# Nanobody variants against a Sphingomonadales gene transfer agent protein

Target sequence: MSDFVDLFTPSQDAVIAKLKAGVPPALGSVHQHVKQDTQPPFVMVGSIDAANEGSKGAQAENMTVELHFVTRGPSRAPLMALMHAARVCLEGAALEADGIAFQRPIYLGATVSNAGADGVTYAGISTFEFIAEPA

Starting nanobody, numbered sequentially along the chain: QVQLVESGGGLVQPGGSLRLSCAASGFTISDYALTWVRQAPGKGPEWIATILPAGFPMYADSTKGRFTISRDNAKNTLYLQMTSLKPEDTALYYCARGLYQDGDKIYLYYRGPGTQVTVSS

Modelled complex:
């Protein structure tokens, strides 16, 4: 069916591109693998959810994107630095994909943890939202 | 259809233990961050723990060292092992997919009906 445009793949790709361009490699690597146990520090694109915002004949979807962050070390400061870098480069950014118009992402919020059972692993989630539509 | 159904709640004495279960259907639990949230009567929801797709757990300070989040991917089921329970842990416990926090506010996209935990002597 060609009546509806896939908005998931271009949204994921656009977010990944912004993160790769904006997150300093020294703070962490950027990934789209949901199940991969990649060596920290990293940011990974988690779930993407879509809610219909369109009308008859005018597809538009409110995309909600989770980012997952993992760092390893003696303190939580690197986790918060990585999460801040991701927010700075993504909140309000001009997302780009061929044939897709994006509204600028809004930062919805975040959750951070204390160290895990090993005393050195820290994790966080942040969430962003934007409207995507065929251009 | 995404469904989450909690079980394992009940009445327990202070210092006791319970294991909550959350049966998921309509999606593969290992693909998503999954969360336990609780809500006491007259209070707002409180984030308890999250397990990331890669298996990294996250915990709230309020339950430090007492609660363990885990999952069984073969059974598509999320767990919360609770120990050293206190009266303050009395609440309705929900599992959820799709959580974020903005200050003290918690937003959940999918959640179950919850299971009641009551800690009382």
């Amino acid at each position: 069916m060609s009546d509806f445009v896939d908005l998931f793949t271009p949204s994921q790709d656009a977010v990944i591109a912004k993160l790769k361009a904006g997150v300093p490699p020294a703070l962490g690597s950027v990934h789209q693998h949901v199940k991969q146990d990649t060596q920290p520090p990293f940011v990974m694109v988690g779930s993407i959810d879509a809610a219909n915002e369109g009308s008859k004949g005018a597809q538009a979807e409110n995309m909600t994107v989770e980012l997952h962050f993992v760092t390893r070390g003696p303190s939580r400061a690197p986790l918060m630095a990585l999460m801040h870098a991701a927010r700075v480069c993504l909140e309000g950014a001009a997302l780009e994909a061929d044939g897709i118009a994006f509204q600028r992402p809004i930062y919805l919020g975040a959750t951070v943890s204390n160290a895990g059972a090993d005393g050195v692993t820290y994790a966080g989630i942040s969430t962003f939202e934007f409207i995507a539509e065929p251009a | 259809q995404v469904q989450l159904v909690e079980s394992g709640g009940g009445l327990v004495q202070p210092g006791g233990s319970l294991r909550l279960s959350c049966a998921a259907s309509g999606f593969t639990i290992s693909d998503y961050a999954l969360t336990w949230v609780r809500q006491a009567p007259g209070k707002g929801p409180e984030w308890i723990a999250t397990i990331l797709p890669a298996g990294f757990p996250m915990y709230a300070d309020s339950t430090k060292g007492r609660f363990t989040i885990s999952r069984d991917n073969a059974k598509n089921t999320l767990y919360l092992q609770m120990t050293s329970l206190k009266p303050e842990d009395t609440a309705l416990y929900y599992c959820a997919r799709g959580l974020y926090q903005d200050g003290d506010k918690i937003y959940l996209y999918y959640r179950g009906p919850g299971t009641q935990v009551t800690v009382s002597s």

All structures and binding effects described here, however plausible, are predictions rather than measurements.

## Trial 1. L52->D and Y100->Q

After L52->D and Y100->Q, the binder is predicted to hold the target far more loosely than does the reference (the best design so far, here the starting nanobody). In CDR2, L52 rests against target H68 and I125, while Y100 in CDR3 meets target L108 and T127. The variant has no reliable binding mode. Burying a charge at position 52 is a plausible cause, but the two mutations cannot be separated.

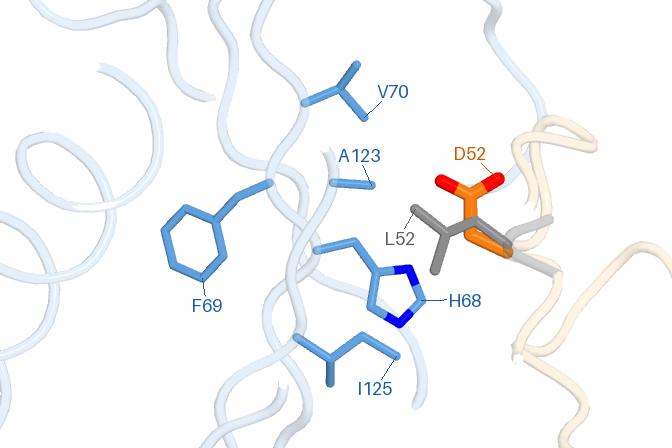
L52->D overlaid on the reference pose near target H68, V70 and I125, with the old side chain gray, the new one orange and target residues blue. Here and below, any dashes link polar atoms that lie close in one sampled model; the text counts only contacts that most of the models share.

## Trial 2. Y100->T

For the Y100->T variant, binding is expected to be stronger than the reference's. Threonine keeps the contact with target T127 but gives up L108. Meanwhile, the binder's L99 gains a backbone hydrogen bond to target E66 and packing against T111, suggesting that a smaller neighbor lets CDR3 settle onto the target's strands. The mutation is carried forward.

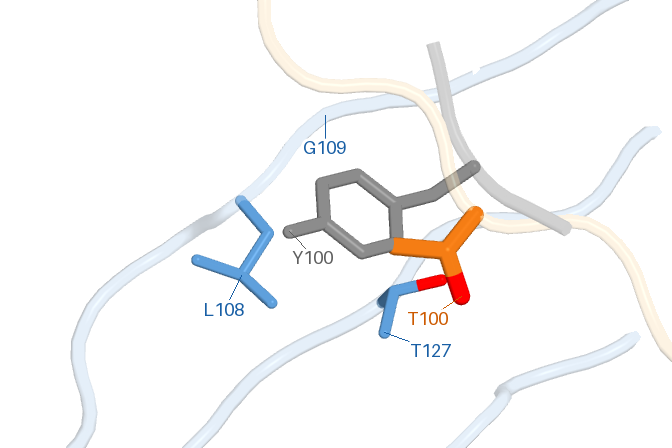
Y100->T beside target L108, G109 and T127.

## Trial 3. L52->T

L52->T can be regarded as a large downgrade to predicted binding. Leucine packs against target H68 and I125, whereas the threonine variant cannot be placed with confidence. Threonine is probably too short and polar to fill this space, so even an uncharged replacement can be costly.

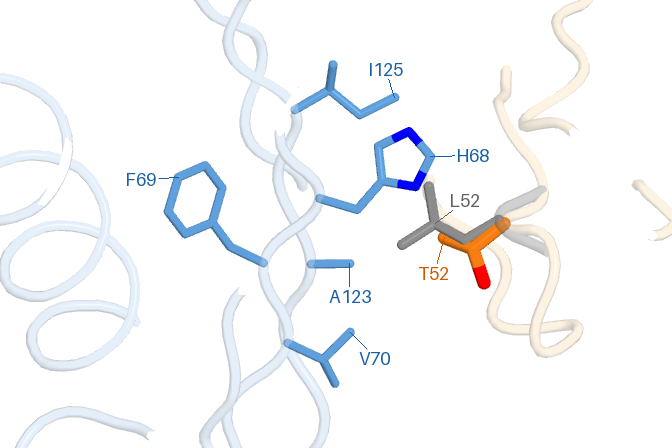
L52->T overlaid on the reference pose near target H68, V70 and I125.

## Trial 4. T50->D

Introducing T50->D into the binder greatly decreases its computed affinity. T50, in CDR2, only grazes target I125, yet no dependable complex emerges with aspartate. With so little contact to lose, the likelier penalty is that of stripping water from a carboxylate beside a hydrophobic side chain.

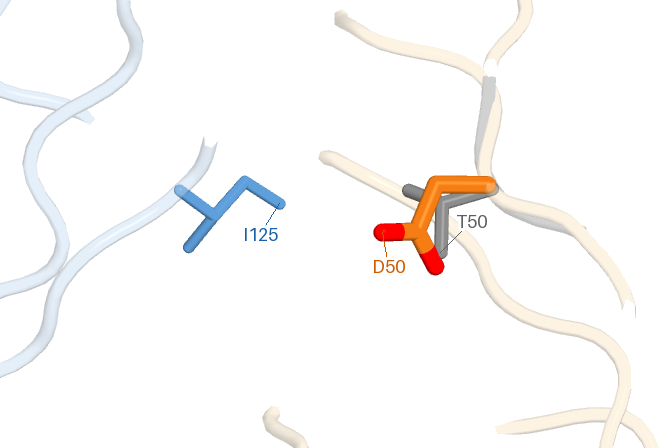
T50->D overlaid on the reference pose beside target I125.

## Trial 5. Y32->E and P53->I

Compared with the reference, Y32->E and P53->I produce tighter modelled binding. In CDR1, glutamate retains only a trace of tyrosine's contact with target S47. In CDR2, isoleucine keeps proline's contacts with target M44 and H68 and adds G46, where the absence of a side chain may leave room for it. Elsewhere, binder Y59 gains a backbone hydrogen bond to target S113, and binder L99 reaches target I125. The added packing points toward I53, although neither mutation is isolated. Both enter the reference.

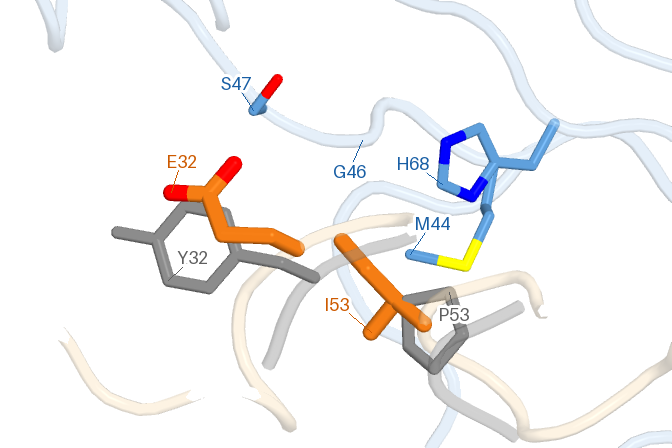
P53->I and Y32->E with target M44, G46, S47 and H68.

## Trial 6. A54->V

Predicted binding by the A54->V variant trails that of the reference by a wide margin. This CDR2 alanine lightly brushes target F42 and M44, and with valine the binder finds no convincing placement. Although those neighbors are hydrophobic, the gap may be too narrow for a branched side chain.

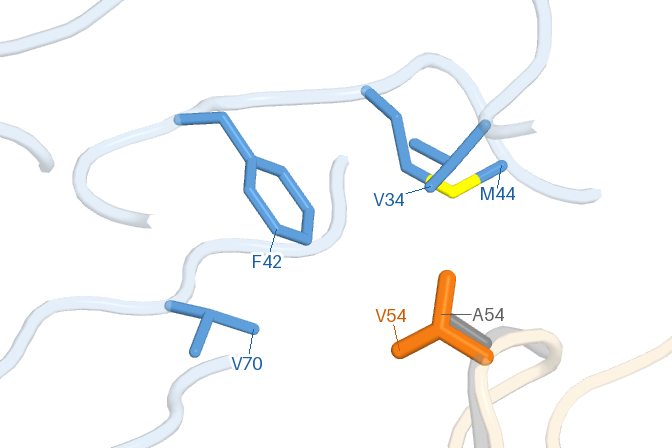
A54->V overlaid on the reference pose among target V34, F42, M44 and V70.

## Trial 7. L52->Y and G98->N

After L52->Y and G98->N, the modelled binder grips the target far more loosely than the reference does. L52 normally lies against target H68 and I125, and G98 in CDR3 skims target E66; the variant's position is uncertain. Both replacements add bulk, so either could crowd the interface, and losing glycine may also restrict the loop's shape.

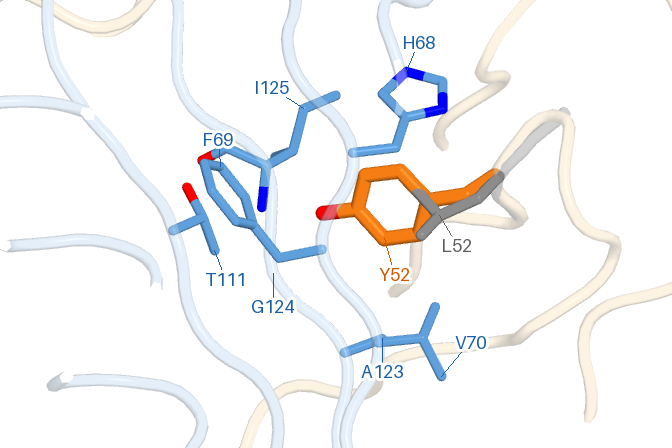
L52->Y overlaid on the reference pose near target H68, V70, A123 and I125.

## Trial 8. M58->Q and Q101->I

With M58->Q and Q101->I, binding is expected to be much weaker than the reference's. M58, in CDR2, spans two target segments, T111 to S113 and A123 to I125. Q101, in CDR3, forms a backbone hydrogen bond with the backbone of target A110, and another hydrogen bond to T111. No trustworthy complex results. A polar amide may suit methionine's site poorly, while isoleucine's side chain cannot hydrogen bond, so either could be responsible.

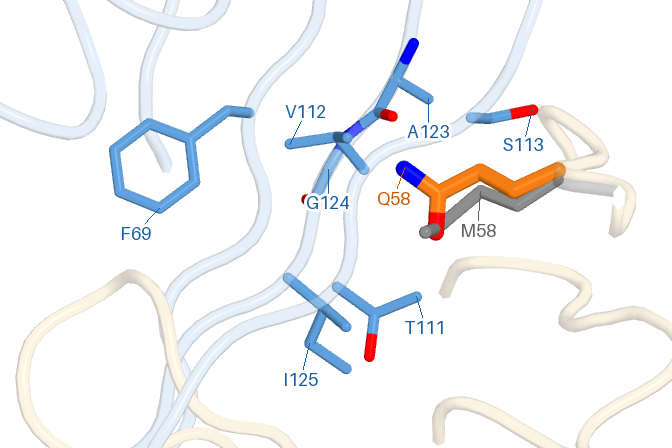
M58->Q overlaid on the reference pose near target T111 to S113 and A123 to I125.

## Trial 9. F56->R and M58->I

Together, F56->R and M58->I amount to a severe downgrade in predicted binding. F56, in CDR2, covers target F42, V70 and T121, next to the broad site of M58, and the variant lacks a well-defined pose. Arginine would bring charge onto a largely nonpolar patch, and isoleucine lacks methionine's flexible reach, but their shares of the loss are unknown.

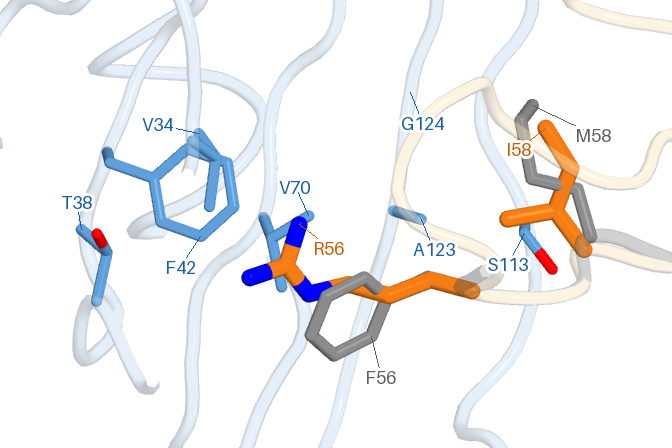
F56->R and M58->I overlaid on the reference pose near target F42, V70, S113 and A123.

## Trial 10. E32->Y and D102->T

Introducing E32->Y and D102->T greatly increases the binder's predicted affinity. The restored tyrosine again lies against target S47, which glutamate hardly reaches. Position 102, in CDR3, makes only glancing contact with target L108 before and after.

These modest contact changes do not explain so large a gain. Removing two negative charges may help on a target face bearing D49 and E66, but neither mutation can be credited alone. This variant becomes the reference.

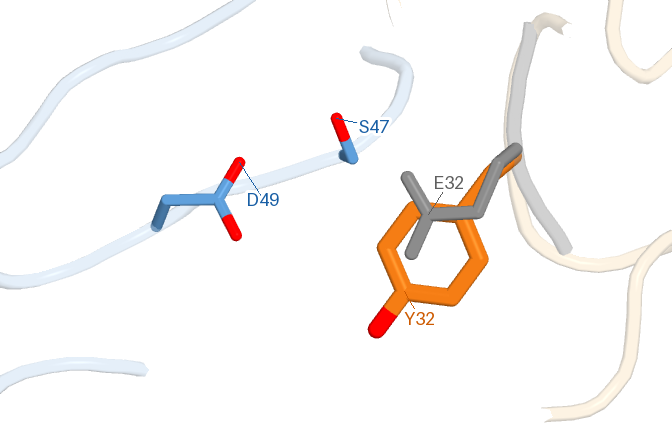
E32->Y beside target S47 and D49.

## Trial 11. R97->G

Relative to the reference, R97->G produces far looser computed binding. R97, in CDR3, forms a salt bridge with target D49, and the glycine variant cannot be positioned reliably. Losing the charge pair probably removes an anchor, and glycine may also make the loop more mobile.

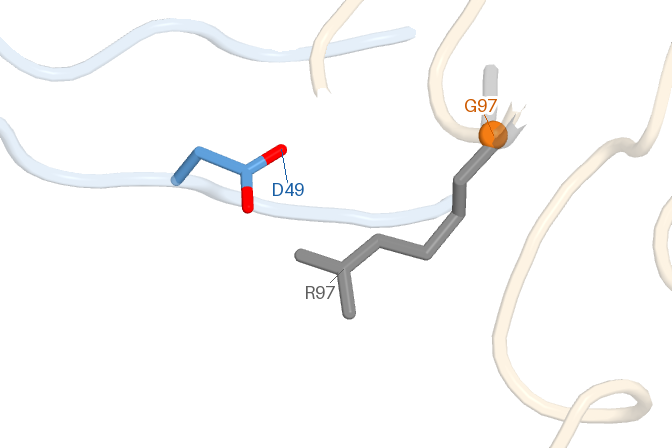
R97->G overlaid on the reference pose beside target D49.

## Trial 12. L99->D

Modelled binding by the L99->D variant falls far behind that of the reference. L99 makes backbone hydrogen bonds to target E66 and T127 and packs against T111 and I125. Aspartate keeps only the E66 bond and the I125 contact. The binder's adjacent T100 also loses its packing with target L108 and T127 and its hydrogen bond to T127, all present in the current reference. A carboxylate near acidic E66 and nonpolar I125 plausibly unsettles this stretch of CDR3.

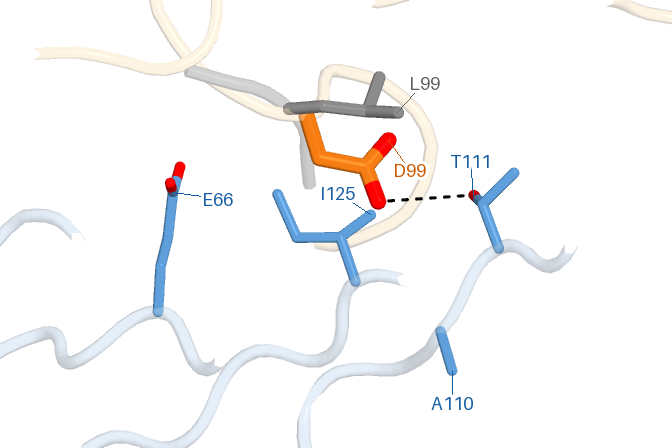
L99->D among target E66, A110, T111 and I125.

## Trial 13. L99->F

After L99->F, the binder is predicted to hold the target more loosely than the reference does. Phenylalanine retains target T111 but loses I125 and both backbone hydrogen bonds, and binder T100 no longer packs against target T127. The penalty is milder than with aspartate, suggesting that hydrophobicity helps but that leucine's shape is needed to seat the backbone.

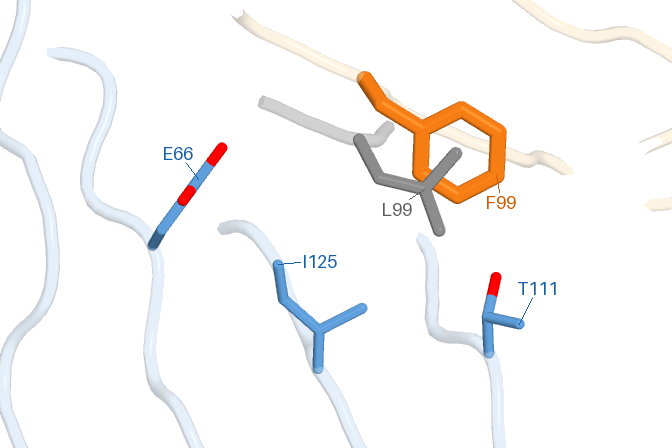
L99->F beside target E66, T111 and I125.

## Trial 14. F56->Y and R97->M

For the variant with F56->Y and R97->M, expected binding is far weaker than the reference's. Tyrosine preserves the ring's contacts with target F42, V70 and T121. Methionine loses the salt bridge to target D49 and finds no lasting partner, while binder L99 loses its backbone bond to target T127. Together with trial 11, this implicates the loss of arginine, without showing that tyrosine is harmless.

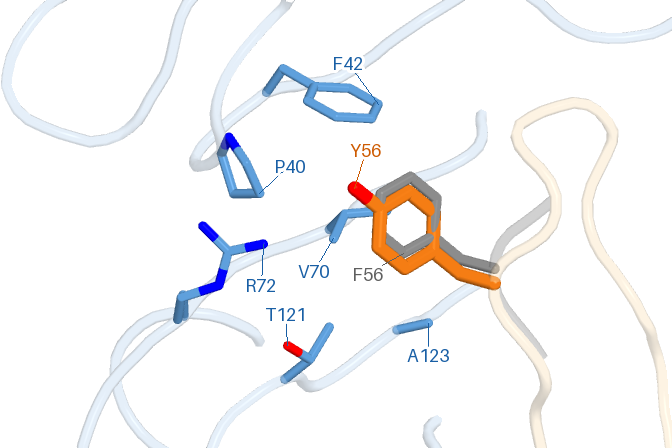
F56->Y near target F42, V70, R72 and T121.

## Trial 15. I53->V and R97->E

The pairing of I53->V and R97->E represents a major downgrade to computed binding. In the reference, I53 contacts target M44, G46 and H68, and R97 pairs with target D49; the variant yields no credible arrangement. Valine removes just one carbon, whereas glutamate would set like charges together, making the charge reversal the likelier cause.

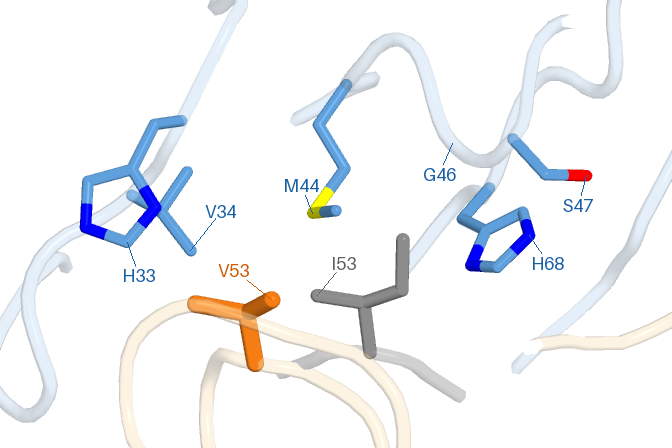
I53->V near target V34, M44, G46 and H68.

## Trial 16. M58->T

Introducing M58->T sharply decreases predicted affinity. Methionine touches target T111 to S113 and A123 to I125, and with threonine the binding mode is unresolved. This single mutation shows that position 58 matters in itself. The glutamine, isoleucine and threonine variants are all consistent with a need for a long, flexible, nonpolar side chain.

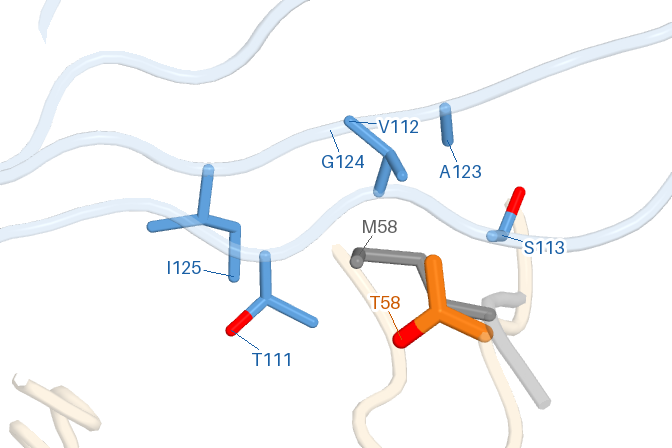
M58->T with target T111 to S113 and A123 to I125.

## Trial 17. R97->G and G98->F

Against the reference, R97->G and G98->F produce much looser modelled binding. The original residues supply the salt bridge to target D49 and a faint contact with target E66, and the variant has no dependable pose. Since R97->G alone causes a large loss, the result says only that phenylalanine fails to compensate.

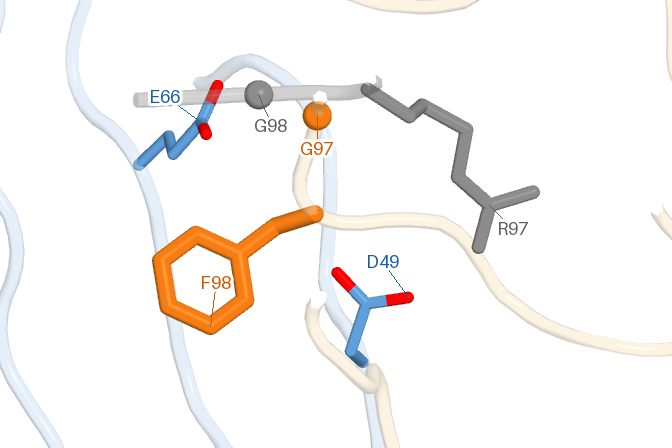
R97->G and G98->F overlaid on the reference pose near target D49 and E66.

## Trial 18. I53->V and P57->L

Predicted binding with I53->V and P57->L resembles that of the reference. Valine keeps isoleucine's contacts with target M44, G46 and H68, and position 57 in CDR2 stays at the fringe of target S113 and A123. Both mutations appear tolerated, which supports attributing the loss in trial 15 to R97->E. Neither is carried forward.

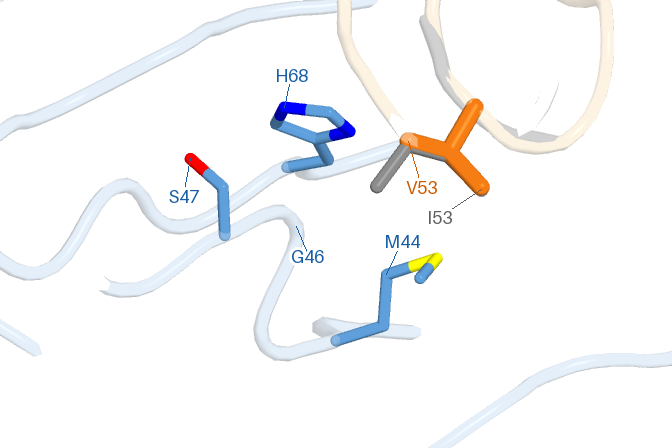
I53->V beside target M44, G46, S47 and H68.

## The best design and what the target favors

The best design is that of trial 10, which is predicted to bind far more strongly than the starting nanobody. It carries P53->I, Y100->T and D102->T, with position 32 returned to tyrosine.

Final sequence: QVQLVESGGGLVQPGGSLRLSCAASGFTISDYALTWVRQAPGKGPEWIATILIAGFPMYADSTKGRFTISRDNAKNTLYLQMTSLKPEDTALYYCARGLTQTGDKIYLYYRGPGTQVTVSS

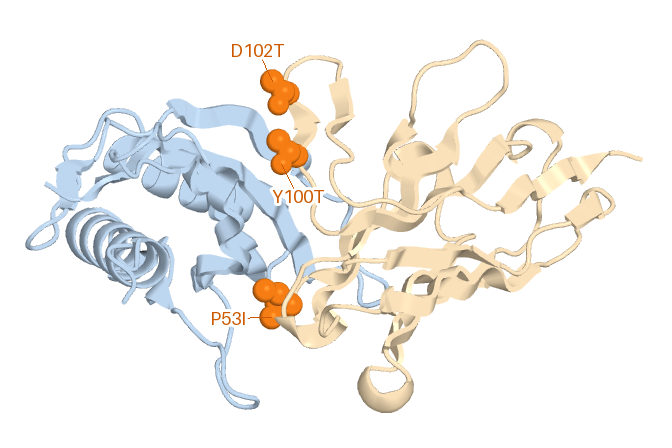
The final complex, with the target pale blue, the binder pale orange and side chains that differ from the start as orange spheres.

The predictions favor a binder that lays closely fitted nonpolar CDR2 side chains across the target's strands: leucine at 52, isoleucine or valine at 53, an aromatic ring at 56 and methionine at 58. In CDR3, they favor arginine at 97 opposite target D49, leucine at 99 with its backbone bonded to target E66 and T127, and threonine over tyrosine at 100. Binder Y32 and T102 are favored as a pair. Binder W47 and Q101 also contact target T111, and binder D61 bonds to target N114, although none is tested alone.

The same predictions argue against acidic residues at binder positions 50 and 99, short polar replacements at 52 and 58, added bulk at 54 and 99, and loss of the positive charge at 97.